# A helical minibinder for an AraC-type sugar-binding domain

The target is an AraC-type arabinose-binding/dimerisation domain-containing protein from Paenibacillaceae, and the sequence used here may represent a single domain of it.

Target sequence: MQTYDLNNHLESAPKHIGALMGFERTKVLQLQLRAGAFVPEHDTDADVLIIVQKGTAVFDFSGKQVELTPQTLLHMPPLEKHSVRALDEDVEMVVIRIER

The site spans strands and loops, where a small nonpolar patch lies among basic side chains and an acidic stretch. The binder is an 89-residue miniprotein that faces it mainly with its second and third helices.

Starting binder: FIPFPSLAAAKRFVRRYFRRFLRALRRQNEREMRETISELEDIYLEFVVHWDEQPGLTEEEAQEAFAFFRRALRRMNRLLRRFRRRRRQ

This is the structural model for those sequences.
């Protein structure tokens, strides 16, 4: 078994995305946004699970806004367009992408 | 991350990866096909996150570049799925 540290990278940049690990059809990434930062609309050809460690993320799905907190799990199917932003606090997320 | 100074530069980069993928497909090298997709997808996501931390692109141009990445990745994934199906028969 192996563990992976969820270090905060926002002291050096307003946004961070980076690989933590991967196996088979699965990749695990960190995504971190300072307050007010955002990631523009995009999609990927994978199932995506998102867990928030700290803060609140607001996802926009073609006008429908969904808030993610540390008590929420989000699943997106392949090709679902979305954007994400941090509001008044920094947000730290783990993103799990699973190829079908 | 990889900065792209223009929409044309981003498109040329994607085309280089697509050609690499097609070569792997002709050689029936599934591992290289998967690696090519994986590398391009990582670069795409980094670009989506960081596009506005570099000069040279308007938001409209960035969105067009994102779309170009997405189309190439979708096409590569479809070809890989077809390749896998034929091998299982």
């Amino acid at each position: 078994m192996q563990t992976y540290d969820l270090n905060n990278h926002l002291e050096s940049a307003p946004k961070h995305i980076g690989a933590l690990m991967g196996f088979e059809r699965t990749k695990v990434l960190q995504l971190q946004l300072r307050a007010g930062a955002f990631v523009p609309e995009h999609d990927t050809d994978a199932d995506v699970l998102i867990i928030v460690q700290k803060g609140t993320a607001v996802f926009d799905f073609s006008g429908k806004q969904v808030e993610l907190t540390p008590q929420t799990l989000l699943h997106m199917p392949p090709l679902e367009k979305h954007s994400v932003r941090a509001l008044d606090e920094d947000v730290e997320m783990v993103v799990i992408r699973i190829e079908r | 991350f990889i900065p792209f100074p223009s929409l044309a530069a981003a498109k040329r980069f994607v085309r280089r990866y697509f050609r690499r993928f097609l070569r792997a497909l002709r050689r029936q090298n599934e591992r290289e096909m998967r690696e090519t997709i994986s590398e391009l997808e990582d670069i795409y996501l980094e670009f989506v996150v960081h596009w506005d931390e570099q000069p040279g692109l308007t938001e409209e141009e960035a969105q067009e570049a994102f779309a170009f990445f997405r189309r190439a990745l979708r096409r590569m994934n479809r070809l890989l799925r077809r390749f896998r199906r034929r091998r299982r028969q």

The binder's helix 2 meets target Lys27, Arg97, Ile17, Val39 and Pro40, and the loop after it reaches target Lys15. Helix 3 lies along target Asp43 and Asp45.

All structures and binding effects described here come from calculation and would have to be confirmed by experiment. Each mutant is made from the running best and compared with it, and its swaps are kept only if it comes out ahead.

## Around target Lys15

D52A removes a carboxylate in the binder's loop that forms a salt bridge with target Lys15. Predicted binding is weaker. Alanine makes no lasting contact with the target, which suggests that a polar partner for the lysine is useful here.

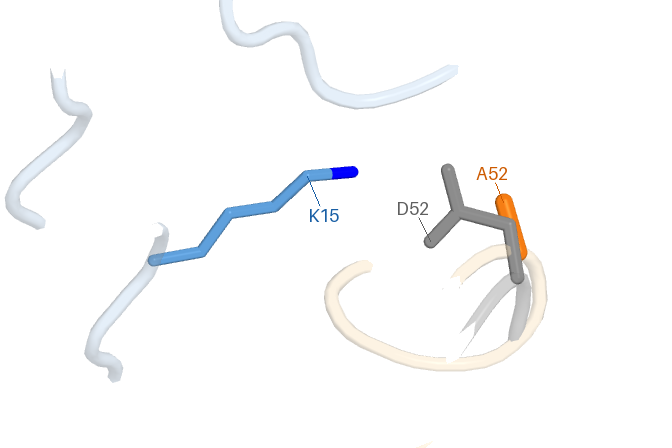
D52A beside target Lys15, with the old side chain in gray, the new one in orange and the target's residues in blue. Dashes in these pictures mark polar contacts in a single prediction; some don't hold up in repeat predictions, and the text doesn't count them.

E53D/L80V shortens binder Glu53, which lies against target Lys15 and pairs with its charge, and binder Leu80, which has no regular partner on the target. Computed binding is about unchanged. Neither new residue holds a contact, while binder Glu46 comes to rest on target Ile17. The salt bridge from position 53 appears dispensable, at least in this combination.

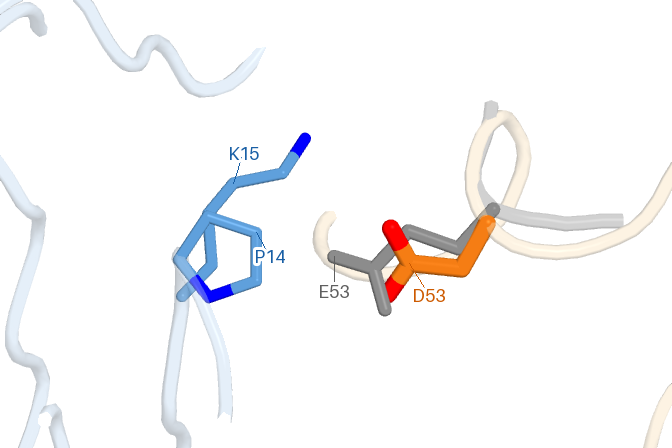
The E53D swap, with target Pro14 and Lys15.

V49Y puts an aromatic ring on helix 2, where binder Val49 nestles against target Lys15, Ile17 and Val39 and makes a backbone hydrogen bond to the lysine. The modelled interface deteriorates sharply. Tyrosine keeps that bond and touches target Ile17, Leu31 and Val39, but binder Tyr44 and Arg70 lose their polar links to target Asp43. The ring is probably too bulky for the patch and shifts the binder.

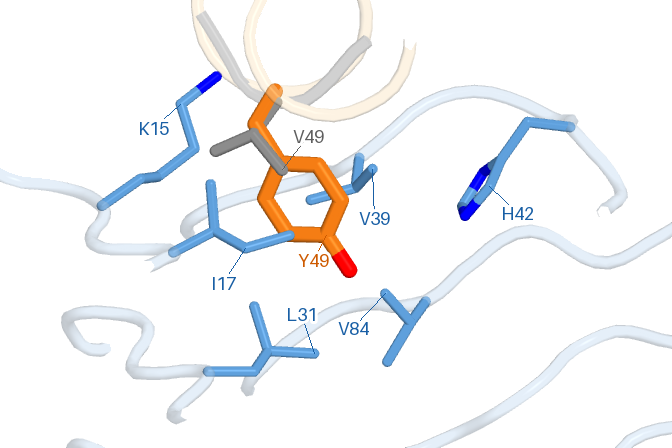
V49Y among target Lys15, Ile17, Leu31, Val39, His42 and Val84.

## Helix 1 and the approach to target Asp43

R27A trims an arginine on the binder's helix 1 that has no sustained contact with the target. The calculation shows no real preference. Alanine is equally uninvolved, as expected away from the interface.

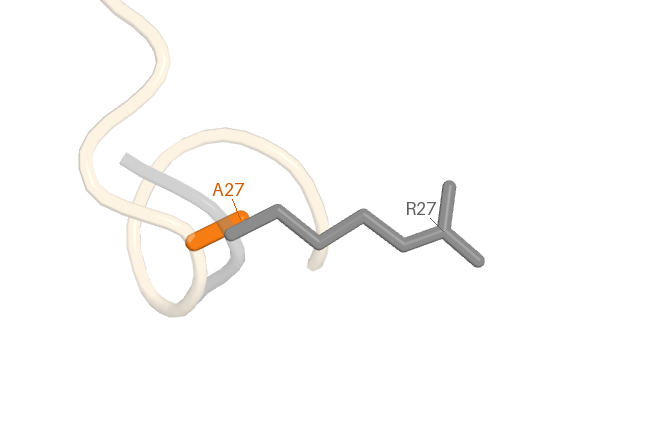
R27A, with no target residue near enough to be drawn.

R70E reverses a charge on helix 3, where binder Arg70 leans on target Asp43 and forms a salt bridge with it. The mutant outperforms the starting design in silico and becomes the running best. Glu70 hydrogen-bonds to the backbone of target Asp43 and pairs with target Lys81, which plausibly outweighs having two acids close together. Elsewhere, binder Asp42 and Glu46 settle against target Lys27 and Ile17 respectively, while binder Tyr44 gives up its bond to the Asp43 backbone. A loop that looks acidic can still offer partners to a carboxylate.

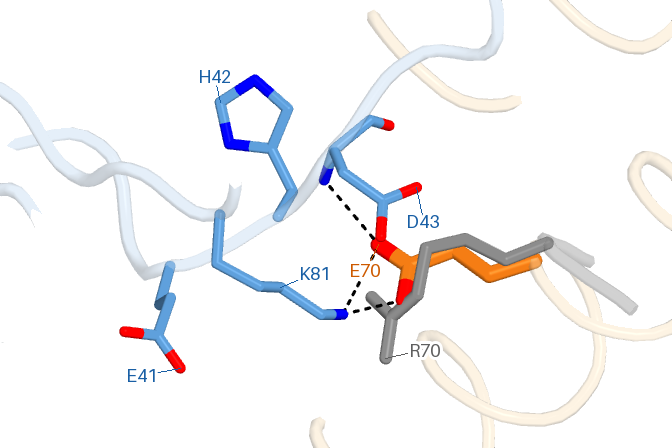
R70E with target Glu41, His42, Asp43 and Lys81.

## The nonpolar patch and its borders

H50E replaces a binder histidine that rests on target Lys15 in the running best. Predicted binding stays much the same. The glutamate only grazes target Lys15, His16 and Ile17, forming no salt bridge. Binder Val49 gains contact with target Leu31 as binder Val48 loses target Pro40, perhaps an even trade.

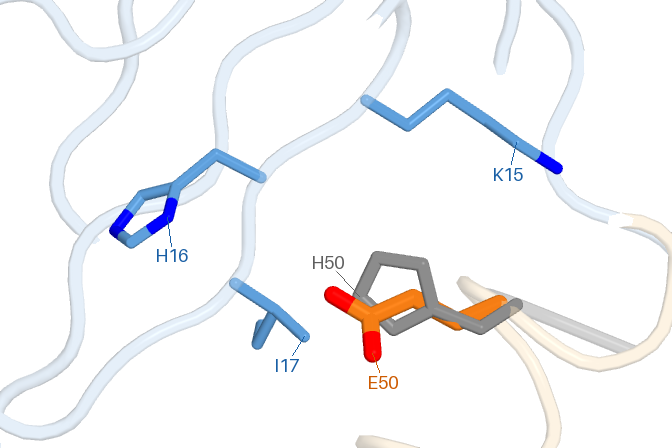
H50E alongside target Lys15, His16 and Ile17.

V49A/R81N shrinks the binder valine on the nonpolar patch and replaces binder Arg81, the salt-bridge partner of target Asp45. Computed binding goes down steeply. Ala49 retains only the backbone bond to target Lys15, Asn81 holds no contact, and binder Asp42, Glu46 and Glu70 each lose an interaction. Lost nonpolar packing is a likely contributor, but the effects of the two swaps cannot be separated.

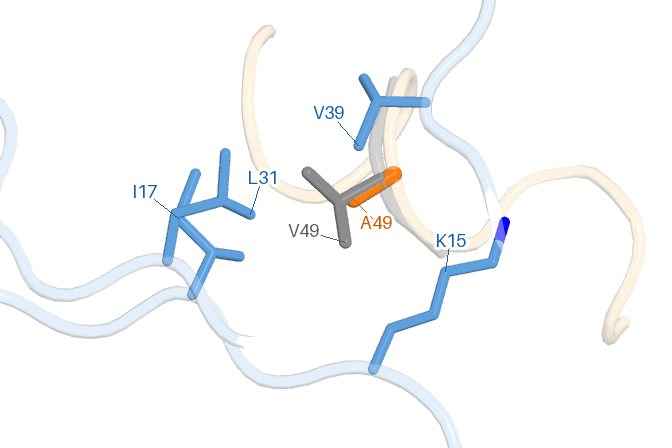
The V49A swap, with target Lys15, Ile17, Leu31 and Val39.

D42W exchanges a binder aspartate, paired with target Lys27 and Arg97, for a large aromatic residue. The mutant performs on a par with the running best in silico. Tryptophan spreads over target Ile17, Gly18, Ala19 and Leu29, so newly buried surface may compensate for the missing salt bridges.

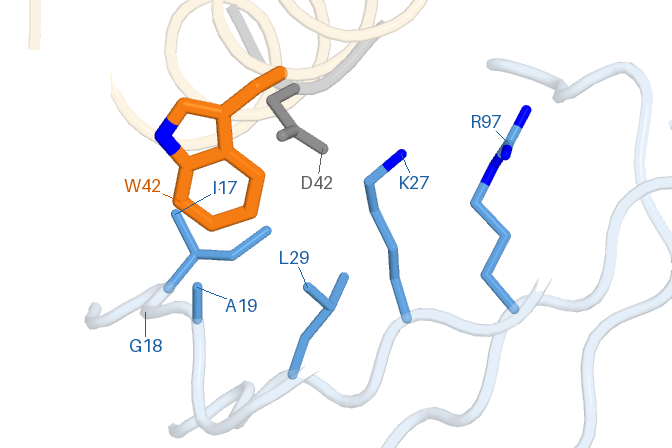
D42W with target Ile17, Gly18, Ala19, Lys27, Leu29 and Arg97.

F66R introduces a charge on helix 3, where binder Phe66 covers target Pro40. Computed binding hardly moves. Arginine still lies against the proline, presumably using its aliphatic stem. Binder Trp51 gains contacts with target Phe38, possibly offsetting the loss of binder Glu70's hydrogen bond and salt bridge.

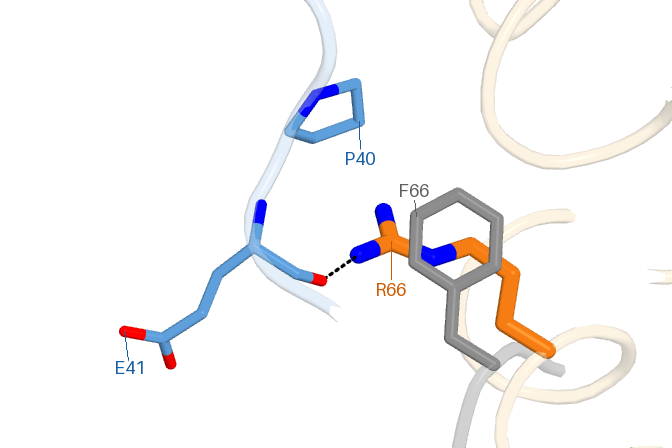
F66R next to target Pro40 and Glu41.

## The charged rim

N77H places a ring where binder Asn77 touches target Asp45. The calculation is essentially indifferent. Histidine keeps that contact and also reaches target Glu99, but the added reach appears to be worth little.

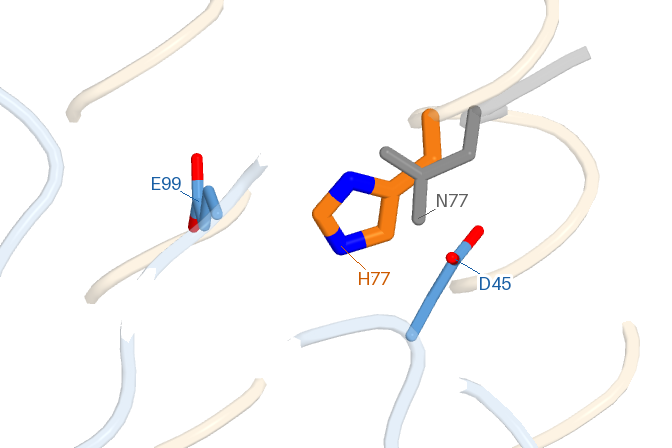
N77H with target Asp45 and Glu99.

D52S substitutes a small hydroxyl side chain for the binder aspartate that pairs with target Lys15. Predicted binding is about as strong as before. Serine merely brushes the lysine, and binder Trp51 loses touch with target Pro40. The salt bridge is therefore not essential in the model. Serine's polarity may suit this loop better than alanine does, although those swaps are made in different backgrounds.

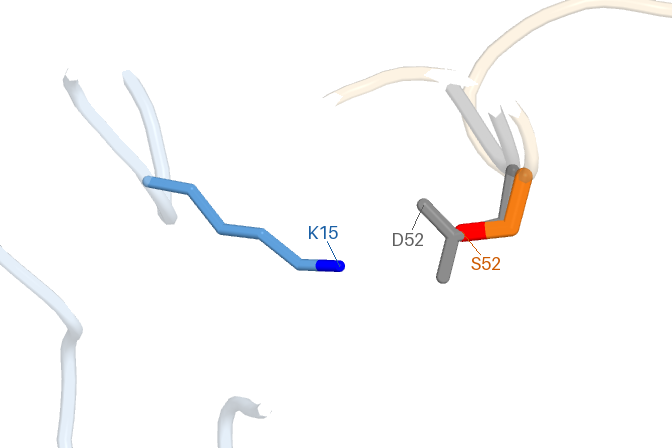
D52S beside target Lys15.

E41N neutralizes binder Glu41, which lies along target Arg97 and forms a salt bridge with it. The modelled interface holds roughly level. Asparagine stays against the arginine, while binder Ser38 and Asp42 loosen their hold on target Lys27. A negative charge at binder position 41 seems optional.

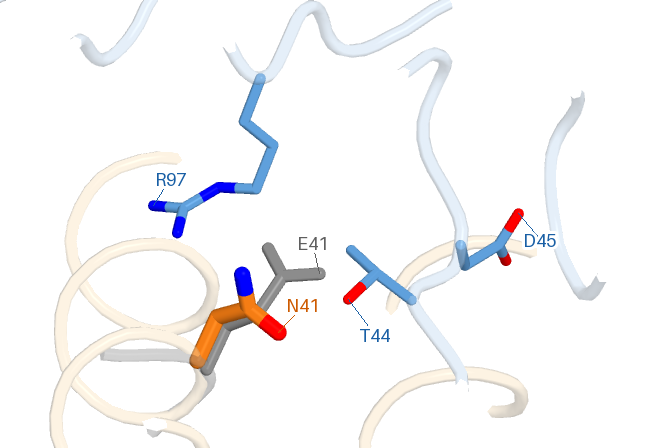
E41N with target Thr44, Asp45 and Arg97.

E41K/D42E reverses the charge of that same partner of target Arg97 and lengthens binder Asp42, which bridges target Lys27 and Arg97. The pair is strongly disfavored by the calculation. Glu42 preserves the salt bridges and Lys41 pairs with target Glu99, but binder Ser38, Glu46 and Asn77 lose contacts. Repulsion between the new lysine and target Arg97 is a plausible cause, though neither swap is tested alone.

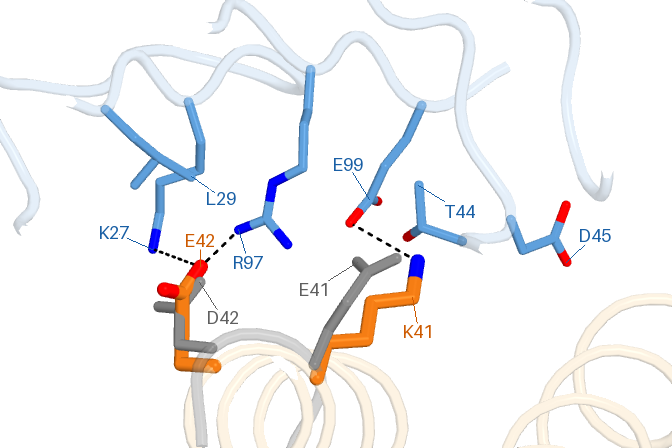
E41K/D42E among target Lys27, Leu29, Thr44, Asp45, Arg97 and Glu99.

R81K keeps the positive charge at the binder position that pairs with target Asp45. Computed binding shows little change. Lysine makes only glancing contact with the aspartate, suggesting that a firm salt bridge is not required here.

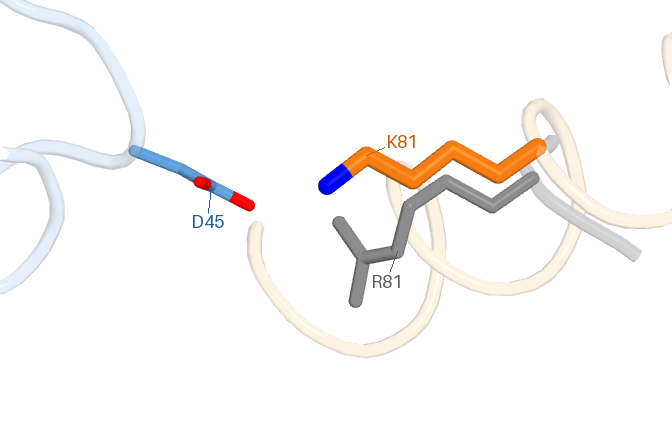
R81K near target Asp45.

L45Q/R87A puts an amide in place of binder Leu45, which touches target Arg97, and trims binder Arg87, which has no steady partner on the target. Predicted binding is stronger, and both swaps join R70E in the running best. Gln45 still lies against the arginine and now hydrogen-bonds to it, while Ala87 stays out of contact. A polar neighbor probably suits the guanidinium group better than leucine does. Removing the charge at binder position 87 could also contribute, so the credit belongs to the pair.

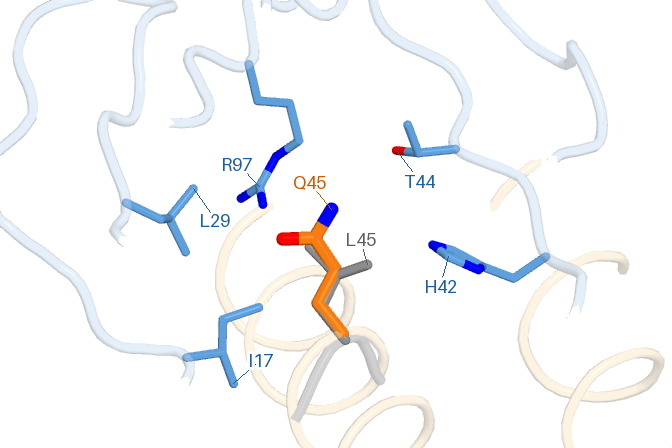
The L45Q swap, with target Ile17, Leu29, His42, Thr44 and Arg97.

D52W sets an indole ring in the binder's loop, replacing the aspartate paired with target Lys15. This mutant underperforms in silico. Tryptophan finds no stable contact, and binder Glu53 also loses its salt bridge to the lysine, although binder His50 moves against it. As with alanine, a largely nonpolar side chain seems poorly matched to this position.

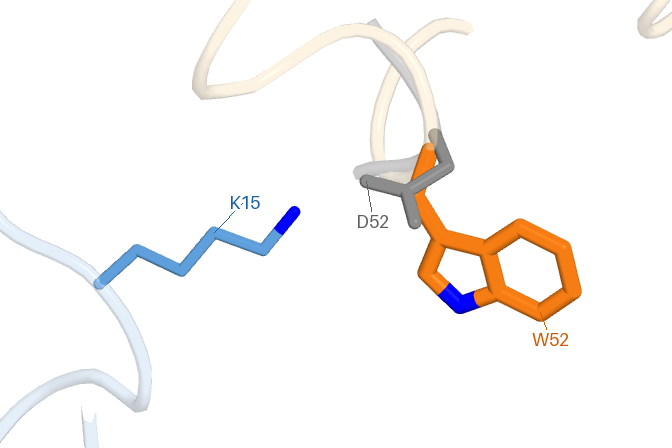
D52W beside target Lys15.

L80F enlarges binder Leu80, a helix 3 residue with no persistent target contact. Predicted binding is essentially the same. Phenylalanine also fails to engage the target, and binder Gln45 loses its close packing with target Arg97 at no evident cost. Position 80 appears to contribute little to recognition.

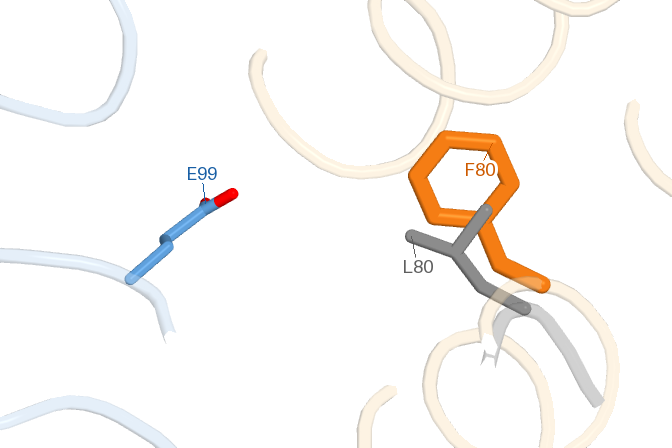
L80F with target Glu99.

## The interface as a whole

The best design overall is L45Q/R70E/R87A. Its predicted binding is far stronger than that of the starting design, and its interface is modelled with confidence.

Final binder: FIPFPSLAAAKRFVRRYFRRFLRALRRQNEREMRETISELEDIYQEFVVHWDEQPGLTEEEAQEAFAFFERALRRMNRLLRRFRRRARQ

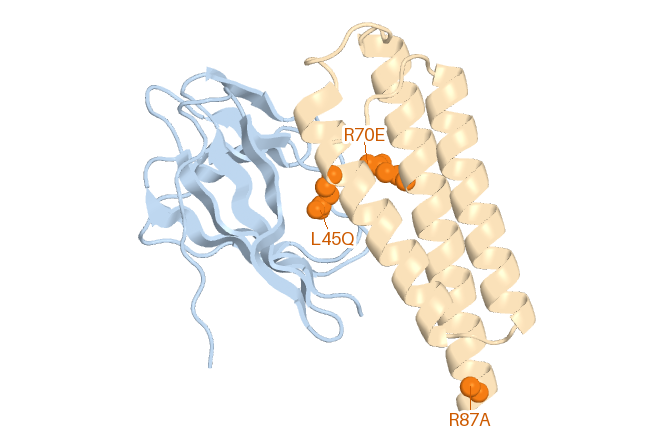
The final complex, with the target in pale blue, the binder in pale orange and the L45Q/R70E/R87A side chains as orange spheres.

On the nonpolar patch, the predictions favor a compact hydrophobic residue at binder position 49, where valine fits against target Ile17 and Val39. Binder Val48, Trp51 and Phe66 cover target Pro40, with arginine tolerated at 66.

Around the patch, they favor polar side chains matched to their immediate neighbors. Glutamate at binder position 70 reaches target Lys81 and the Asp43 backbone, while binder Arg74 pairs with that aspartate's charge. Glutamine at 45, tested only together with Ala87, supplies a hydrogen bond to target Arg97. Aspartate or serine suits binder position 52 beside target Lys15, and arginine or lysine suits 81 beside target Asp45. Binder position 42 can use either aspartate for salt bridges or tryptophan for packing.

The calculations argue against tyrosine at binder position 49, alanine or tryptophan at 52, and the combinations V49A/R81N and E41K/D42E. They show little to gain from the swaps tried at binder positions 27, 50, 53, 77 and 80.